A glutamate on a helix of the transcriptional regulator MraZ sat at the centre of this binding site, with side chains from helices 2 and 3 of a 90-residue minibinder gathered around it.

Target sequence: MMFMGEYSHTIDTKGRLIIPAKLREQLGDSCIMTKSLDNCLAIYTYEVFEAKATQLAAQSNGKASVRGLKRSIFANANELEFDKQGRILVPATLRNYAFLKKEAVVIGAGDHVEIWSREHWDAYSADMDANMEALTENMEGLIF

Starting binder: NPADQLAEPALKRFLDKLAQIREKHKDKGPSGAFAKDLSAALKAFYKDEAQAKQVEKNLTPRERRQARRGKRRRRREAQRNFMRVLAFLS

The predicted pose of the binder on its target:
Amino acid sequence: MMFMGEYSHTIDTKGRLIIPAKLREQLGDSCIMTKSLDNCLAIYTYEVFEAKATQLAAQSNGKASVRGLKRSIFANANELEFDKQGRILVPATLRNYAFLKKEAVVIGAGDHVEIWSREHWDAYSADMDANMEALTENMEGLIF
Amino acid sequence: NPADQLAEPALKRFLDKLAQIREKHKDKGPSGAFAKDLSAALKAFYKDEAQAKQVEKNLTPRERRQARRGKRRRRREAQRNFMRVLAFLS
Repeated sequence: MMFMGEYSHTIDTKGRLIIPAKLREQLGDSCIMTKSLDNCLAIYTYEVFEAKATQLAAQSNGKASVRGLKRSIFANANELEFDKQGRILVPATLRNYAFLKKEAVVIGAGDHVEIWSREHWDAYSADMDANMEALTENMEGLIF
Repeated sequence: NPADQLAEPALKRFLDKLAQIREKHKDKGPSGAFAKDLSAALKAFYKDEAQAKQVEKNLTPRERRQARRGKRRRRREAQRNFMRVLAFLS
């Protein structure tokens, strides 16, 4: 199962966000949203979440950084339900973490879905595009 | 219905296995052995769920709606119990 694409949507006054029908159909009825790296949110199917959580559980609790990561992901995991219009509720804690105000970007990110603020996604993409151009120019001198 | 009759015992087997895993590892905390036991239990649960899904294809629309409700309830219960075991040993 591969989640792909970039979709622009707005968050309403109640904190609800449309998940595009294509991604919603792949996610099914049973999915979980939590914090992800880079101040975005991730949505997993239960099966994918459980596999990733099991891998994390293999890490020893002896280090504070490992305990902190486990707590951040597990304590912020929220079971999702889609309403009749295909919307999910993004809790205020998660909206604050991802800097979500009005405009959001929903992307397919391989085995999961991500939610970004419009501003953060544009900055991230612009930075990646600029780095690719610099790398291409350097490699072009070596390769061509 | 026939899908629920197949899937309810699968949930019970999964929950029993989670209890066994918790008891086996209660004095050690998280480890590679703990993660291996969890992974195997999850694999077995989802394999059993896939078998129940094949039975769903032969149901009437009314029966299929009922089966979807039961499937969602079972998956939620399985997920919540999985998280309890993970939290208990983390």

That glutamate was target E50. All structures and effects on binding described here were computed, not measured. Each trial was compared with the reference, meaning the best design up to that point.

## Trial 1: Positions 32, 34 and 86

In G32->A + F34->Y + L86->Y, binder G32 and F34 had grazed target A58 and A57 respectively, while L86 had rested against target A53, A57 and F74. Predicted affinity was much lower, and no reliable pose emerged. Tyrosine may have crowded the alanine patch, though no substitution was isolated.

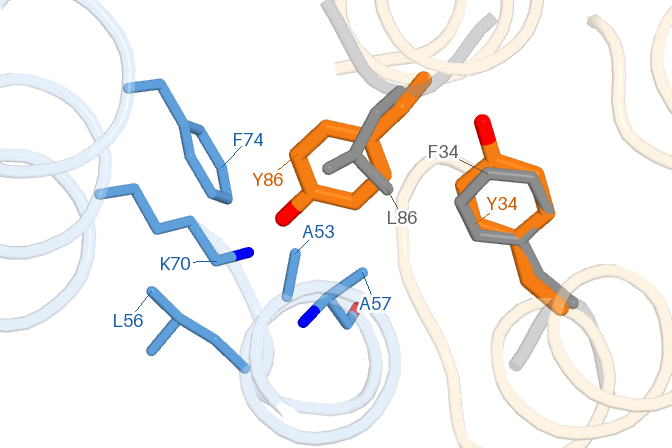
L86->Y and F34->Y overlaid on the reference pose, with old side chains gray, new ones orange, and target A53, L56, A57, K70 and F74 blue. Each close-up shows one of several predicted models, with close polar atoms joined by dashes; the text counts only contacts that most of the models share.

## Trial 2: Position 30

P30->L replaced a loop proline that lightly touched target A57, Q59, N61 and K70. The variant had far lower predicted affinity and could not be placed with confidence. With such faint contacts, proline's contribution may have been to shape the loop.

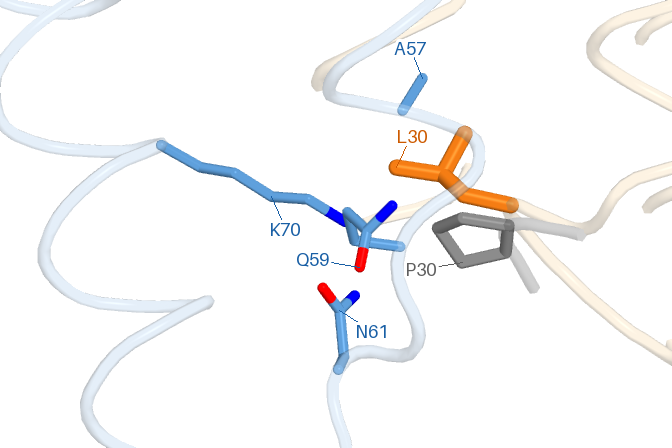
P30->L on the reference pose, near target A57, Q59, N61 and K70.

## Trial 3: Position 42

L42->Y changed a helix 2 leucine lying against target E50. Predicted affinity fell sharply. The pose was uncertain, but the ring was plausibly too bulky for this spot.

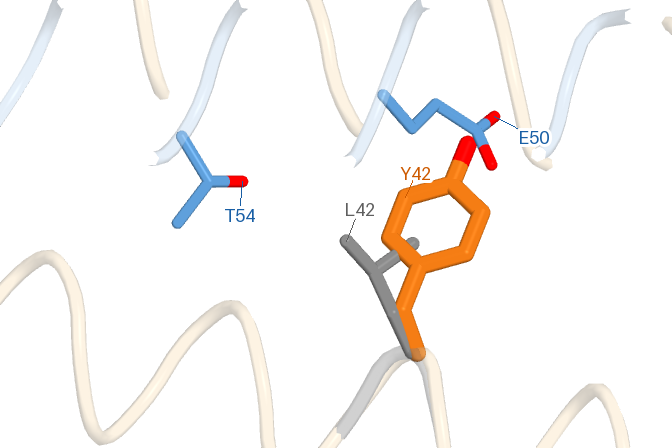
L42->Y on the reference pose, beside target E50 and T54.

## Trial 4: Position 68

R68->Y removed a helix 3 arginine that brushed target D29. Predicted affinity was lower, with no dependable pose. A loose attraction to the aspartate may have been lost.

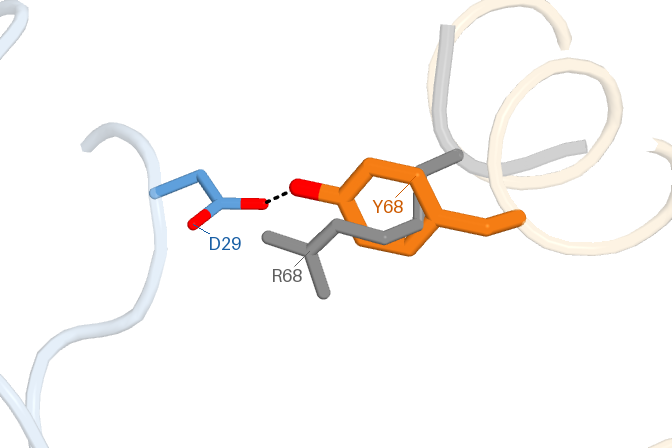
R68->Y near target D29.

## Trial 5: Positions 35, 46 and 79

Before A35->M + Y46->N + Q79->E, binder A35 met target A58, binder Y46 met target E47 and hydrogen-bonded to E50, and binder Q79 lay against target I32, Y46 and E50. The combination gave much lower predicted affinity and an unresolved placement. One possible cause was the new negative charge near target E50 and E79.

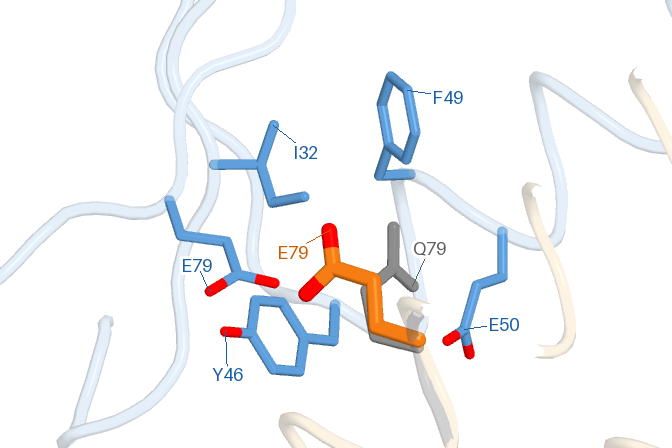
Q79->E on the reference pose, among target I32, Y46, F49, E50 and E79.

## Trial 6: Positions 42, 68 and 76

L42->M + R68->L + R76->Q altered the leucine on target E50, the arginine near target D29, and an arginine salt-bridged to target E79 and E81. Predicted affinity dropped steeply, leaving no trustworthy pose. Removing positive charges opposite an acidic surface could have hurt, as could the methionine.

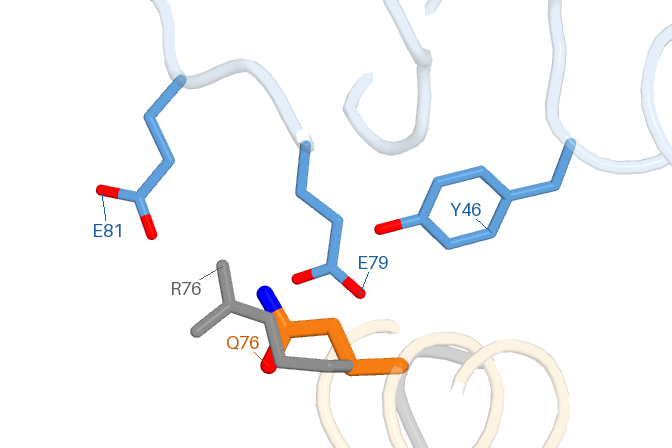
R76->Q on the reference pose, with target Y46, E79 and E81.

## Trial 7: Position 42

L42->V shortened the side chain resting on target E50. Predicted affinity came out lower, and the new contacts were uncertain. Valine reaches less far than leucine and suits helices less well, and either could have mattered.

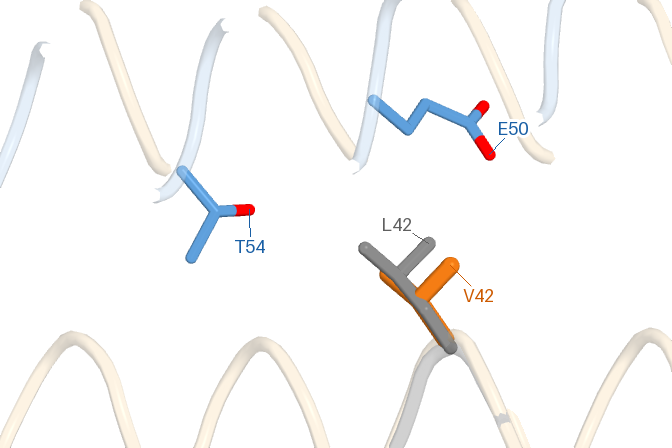
L42->V beside target E50 and T54.

## Trial 8: Position 46

Y46->F took the hydroxyl from the binder tyrosine that touched target E47 and hydrogen-bonded to E50. This left predicted affinity far lower, without a reliable pose. Since the ring remained, the hydrogen bond was probably important.

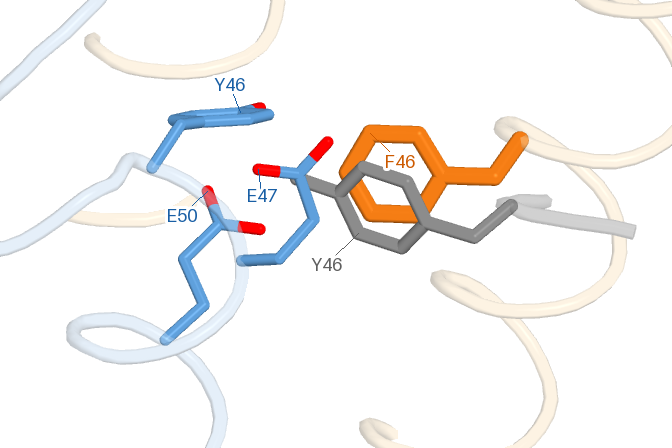
Binder Y46->F facing target Y46, E47 and E50.

## Trial 9: Positions 34, 46 and 82

F34->Y + Y46->E + F82->Y changed binder F34 near target A57, binder Y46 on target E47 and E50, and binder F82 on target E50 and A53. Much lower predicted affinity followed, and the placement was unclear. Setting a glutamate against glutamates was a likely contributor, though not tested alone.

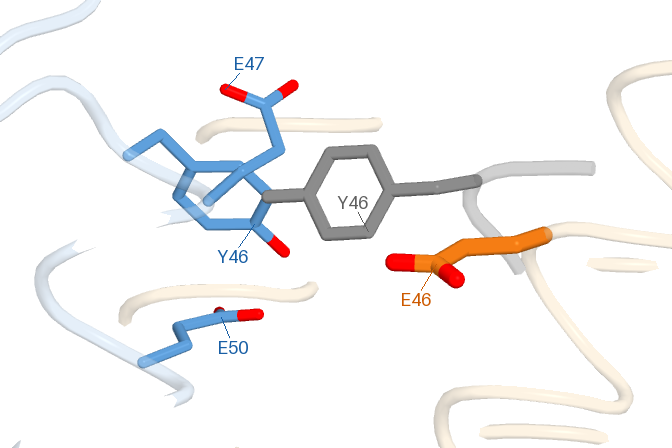
Binder Y46->E facing target Y46, E47 and E50.

## Trial 10: Positions 75, 82 and 89

R75->V + F82->L + L89->M lay along helix 3, where R75 had touched target Y46, F82 had touched target E50 and A53, and L89 had no lasting partner. Predicted affinity was far lower. No pose was dependable, so loss of the binder's F82 ring remained only a suspect.

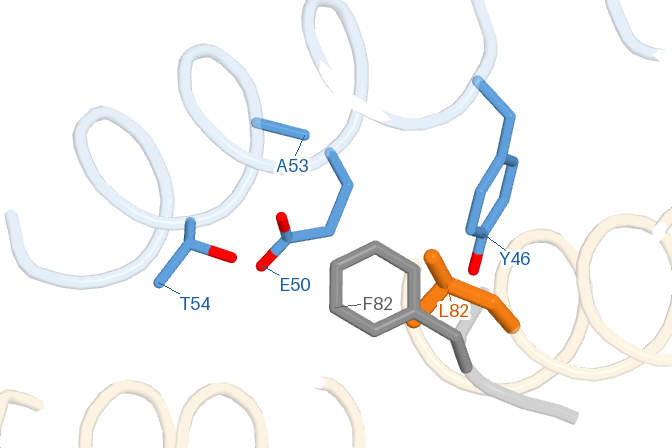
F82->L with target Y46, E50, A53 and T54.

## Trial 11: Position 82

F82->H exchanged only the ring lying on target E50 and A53. The predicted loss of affinity was large, and the binder's position was uncertain. Histidine, being smaller and more polar, probably could not reproduce phenylalanine's packing.

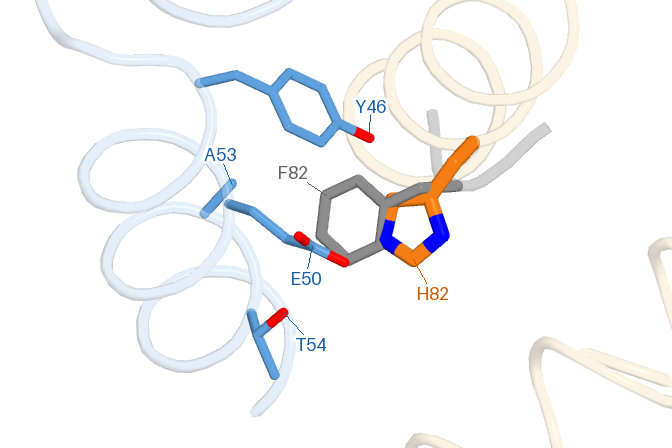
F82->H with target Y46, E50, A53 and T54.

## Trial 12: Position 86

L86->E put an acid where leucine had covered target A53, A57 and F74. Predicted affinity was much lower, with no clear pose. This nonpolar patch presumably offered nothing to repay the cost of stripping water from a carboxylate.

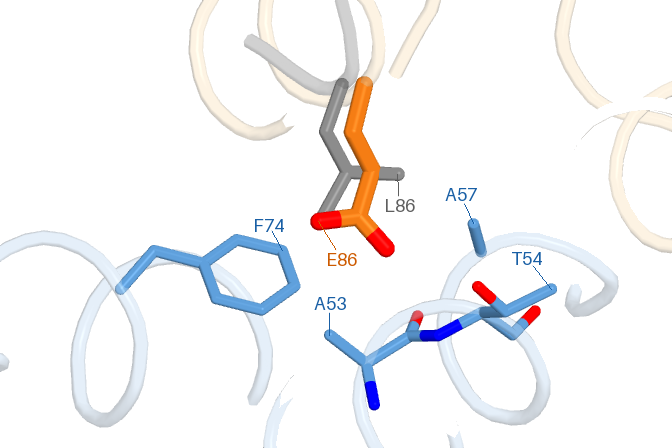
L86->E on the reference pose, against target A53, T54, A57 and F74.

## Trial 13: Position 75

R75->L replaced the helix 3 arginine leaning on target Y46. Predicted affinity was higher, and the variant became the reference. Leucine kept that contact and added target S30, while binder R72 settled against target D29. Shedding the long, charged side chain may have let the helix seat more closely.

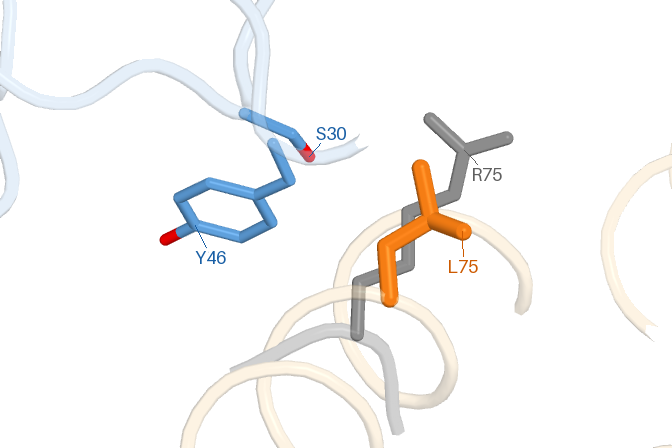
R75->L beside target S30 and Y46.

## Trial 14: Position 79

Q79->F changed the glutamine nestled among target I32, Y46 and E50. Predicted affinity rose, so this substitution joined R75->L in the reference. The ring retained those neighbours and reached target F49 and E79, and binder R68 formed a salt bridge with target D29. Phenylalanine likely filled this partly aromatic hollow more completely.

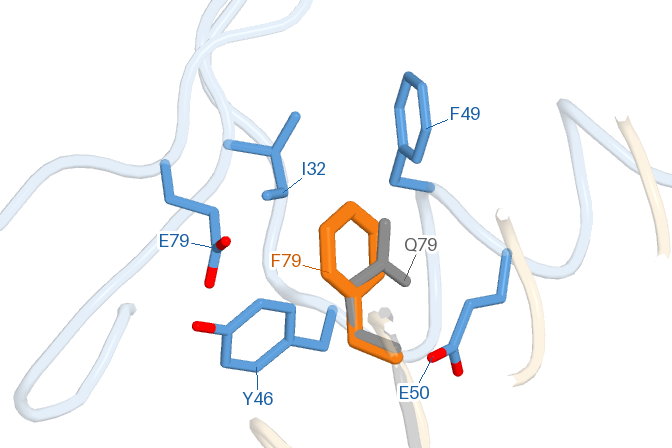
Q79->F among target I32, Y46, F49, E50 and E79.

## Trial 15: Position 90

S90->N altered the binder's last residue, which had a backbone hydrogen bond to target N61. Predicted affinity was about the same, and the reference stood. Asparagine kept the bond, touched target A57 and hydrogen-bonded to target K70, but binder R68 and R72 let go of target D29. Gains and losses may have cancelled.

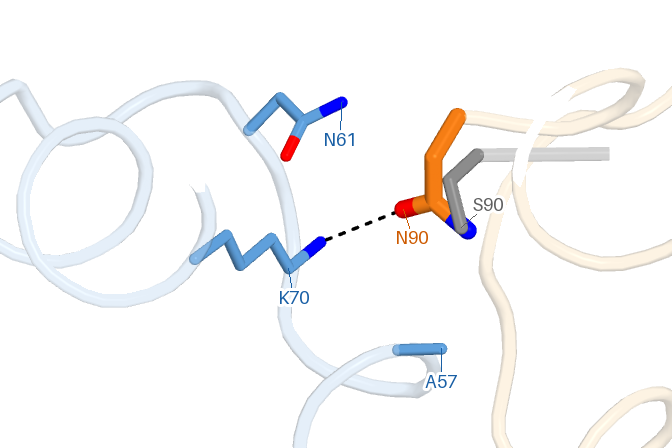
S90->N near target A57, N61 and K70.

## Trial 16: Positions 17, 34 and 60

In K17->A + F34->M + T60->P, only F34 had a steady partner, target A57; binder K17 lay in helix 1 and T60 in a loop. The set gave higher predicted affinity and was carried forward whole. Methionine still met target A57, the other positions stayed off the interface, and salt bridges from binder R68 to target D29 and binder R76 to target E81 disappeared. These contacts did not explain the gain, and no single substitution could be credited.

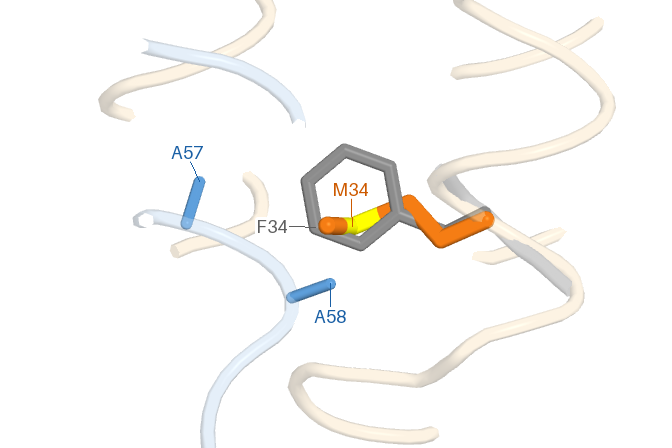
F34->M beside target A57 and A58.

## Trial 17: Positions 75, 84 and 90

Before L75->Q + R84->D + S90->Q, binder L75 touched target S30, R84 had no steady partner, and S90 now only skimmed target A57, N61 and K70. Predicted affinity was essentially unchanged, so the set was not kept. Binder Q75 met target Y46, binder Q90 hydrogen-bonded with target A57, N61 and K70, and binder R76 regained target E81. Position 75 may have tolerated a neutral polar residue, unless the other changes masked a loss.

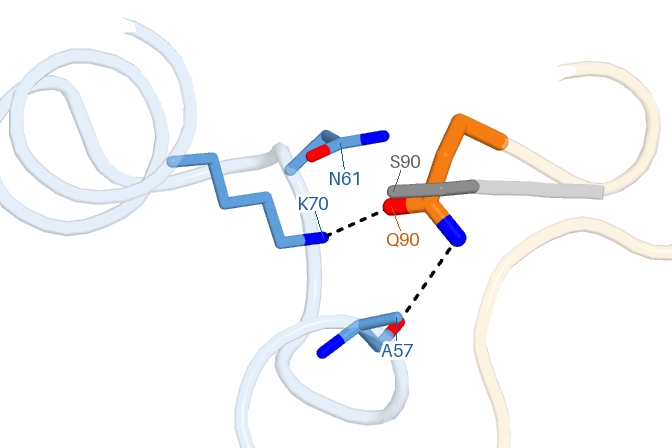
S90->Q near target A57, N61 and K70.

## Trial 18: Position 42

L42->R placed a positive charge where leucine had lain on target E50. Predicted affinity was lower. Arginine formed a salt bridge with target E50, hydrogen-bonded to the backbone of E47 and touched A51. Elsewhere, binder L86 gained target T54, and binder L89 gained target A57 and A58, but binder P30, M34 and L38 lost target A58, A57 and T54 respectively. Accommodating arginine apparently cost more in packing than the salt bridge returned.

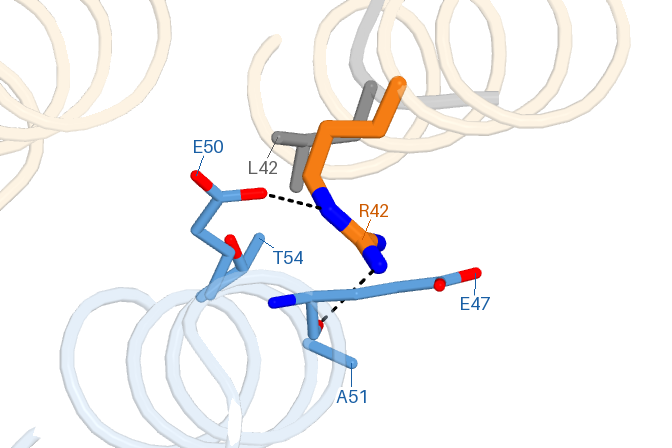
L42->R with target E47, E50, A51 and T54.

## Trial 19: Position 86

L86->D replaced the leucine now seated on target A53 and A57. Predicted affinity fell far below the reference, and no reliable pose remained. As with glutamate, a charge probably suited this patch poorly, and aspartate also tends to destabilize helices.

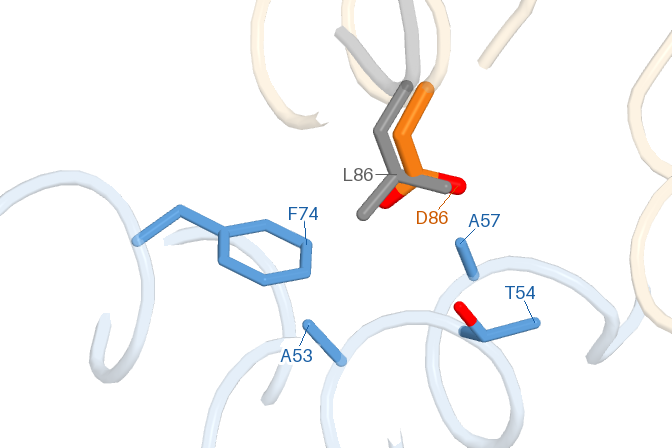
L86->D on the reference pose, against target A53, T54, A57 and F74.

## What the target wanted

The best design came from trial 16 and carried K17->A + F34->M + T60->P + R75->L + Q79->F. Its interface was confidently modelled, and its predicted affinity was much higher than that of the start.

Final binder: NPADQLAEPALKRFLDALAQIREKHKDKGPSGAMAKDLSAALKAFYKDEAQAKQVEKNLPPRERRQARRGKRRRLREAFRNFMRVLAFLS

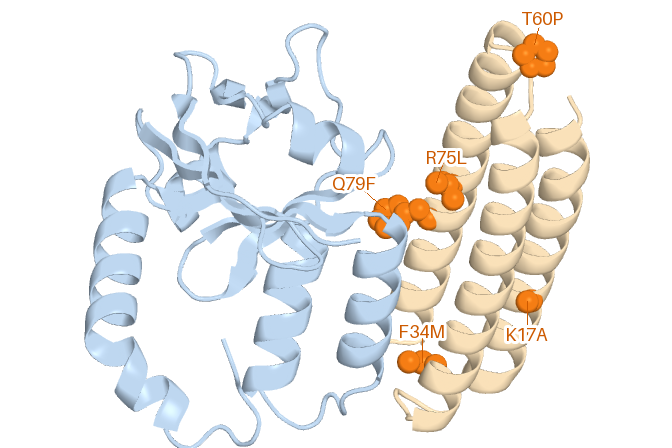
The final complex, with the target pale blue, the binder pale orange, and side chains that differ from the start as orange spheres.

The predictions favored enclosing target E50 with binder L42, Y46, F79 and F82. Position 46 called for tyrosine with its hydroxyl, 79 and 82 for phenylalanine, and 42 for leucine over shorter, bulkier or charged alternatives. Nonpolar binder side chains covered the neighbouring surface: P30 on target A58, M34 on A57, L38 on T54, M83 on F49 and F74, and L86 on A53 and A57. At the edge, leucine was preferred to arginine at binder position 75, while binder R72 and R80, neither of them varied, paired with target D29 and E79.

The predictions argued against acids at binder position 86, histidine at 82, phenylalanine at 46, leucine at 30 and tyrosine at 68. Variants with extra hydrogen bonds at position 90 brought no net predicted gain, and a salt bridge to target E50 did not make up for disturbed packing.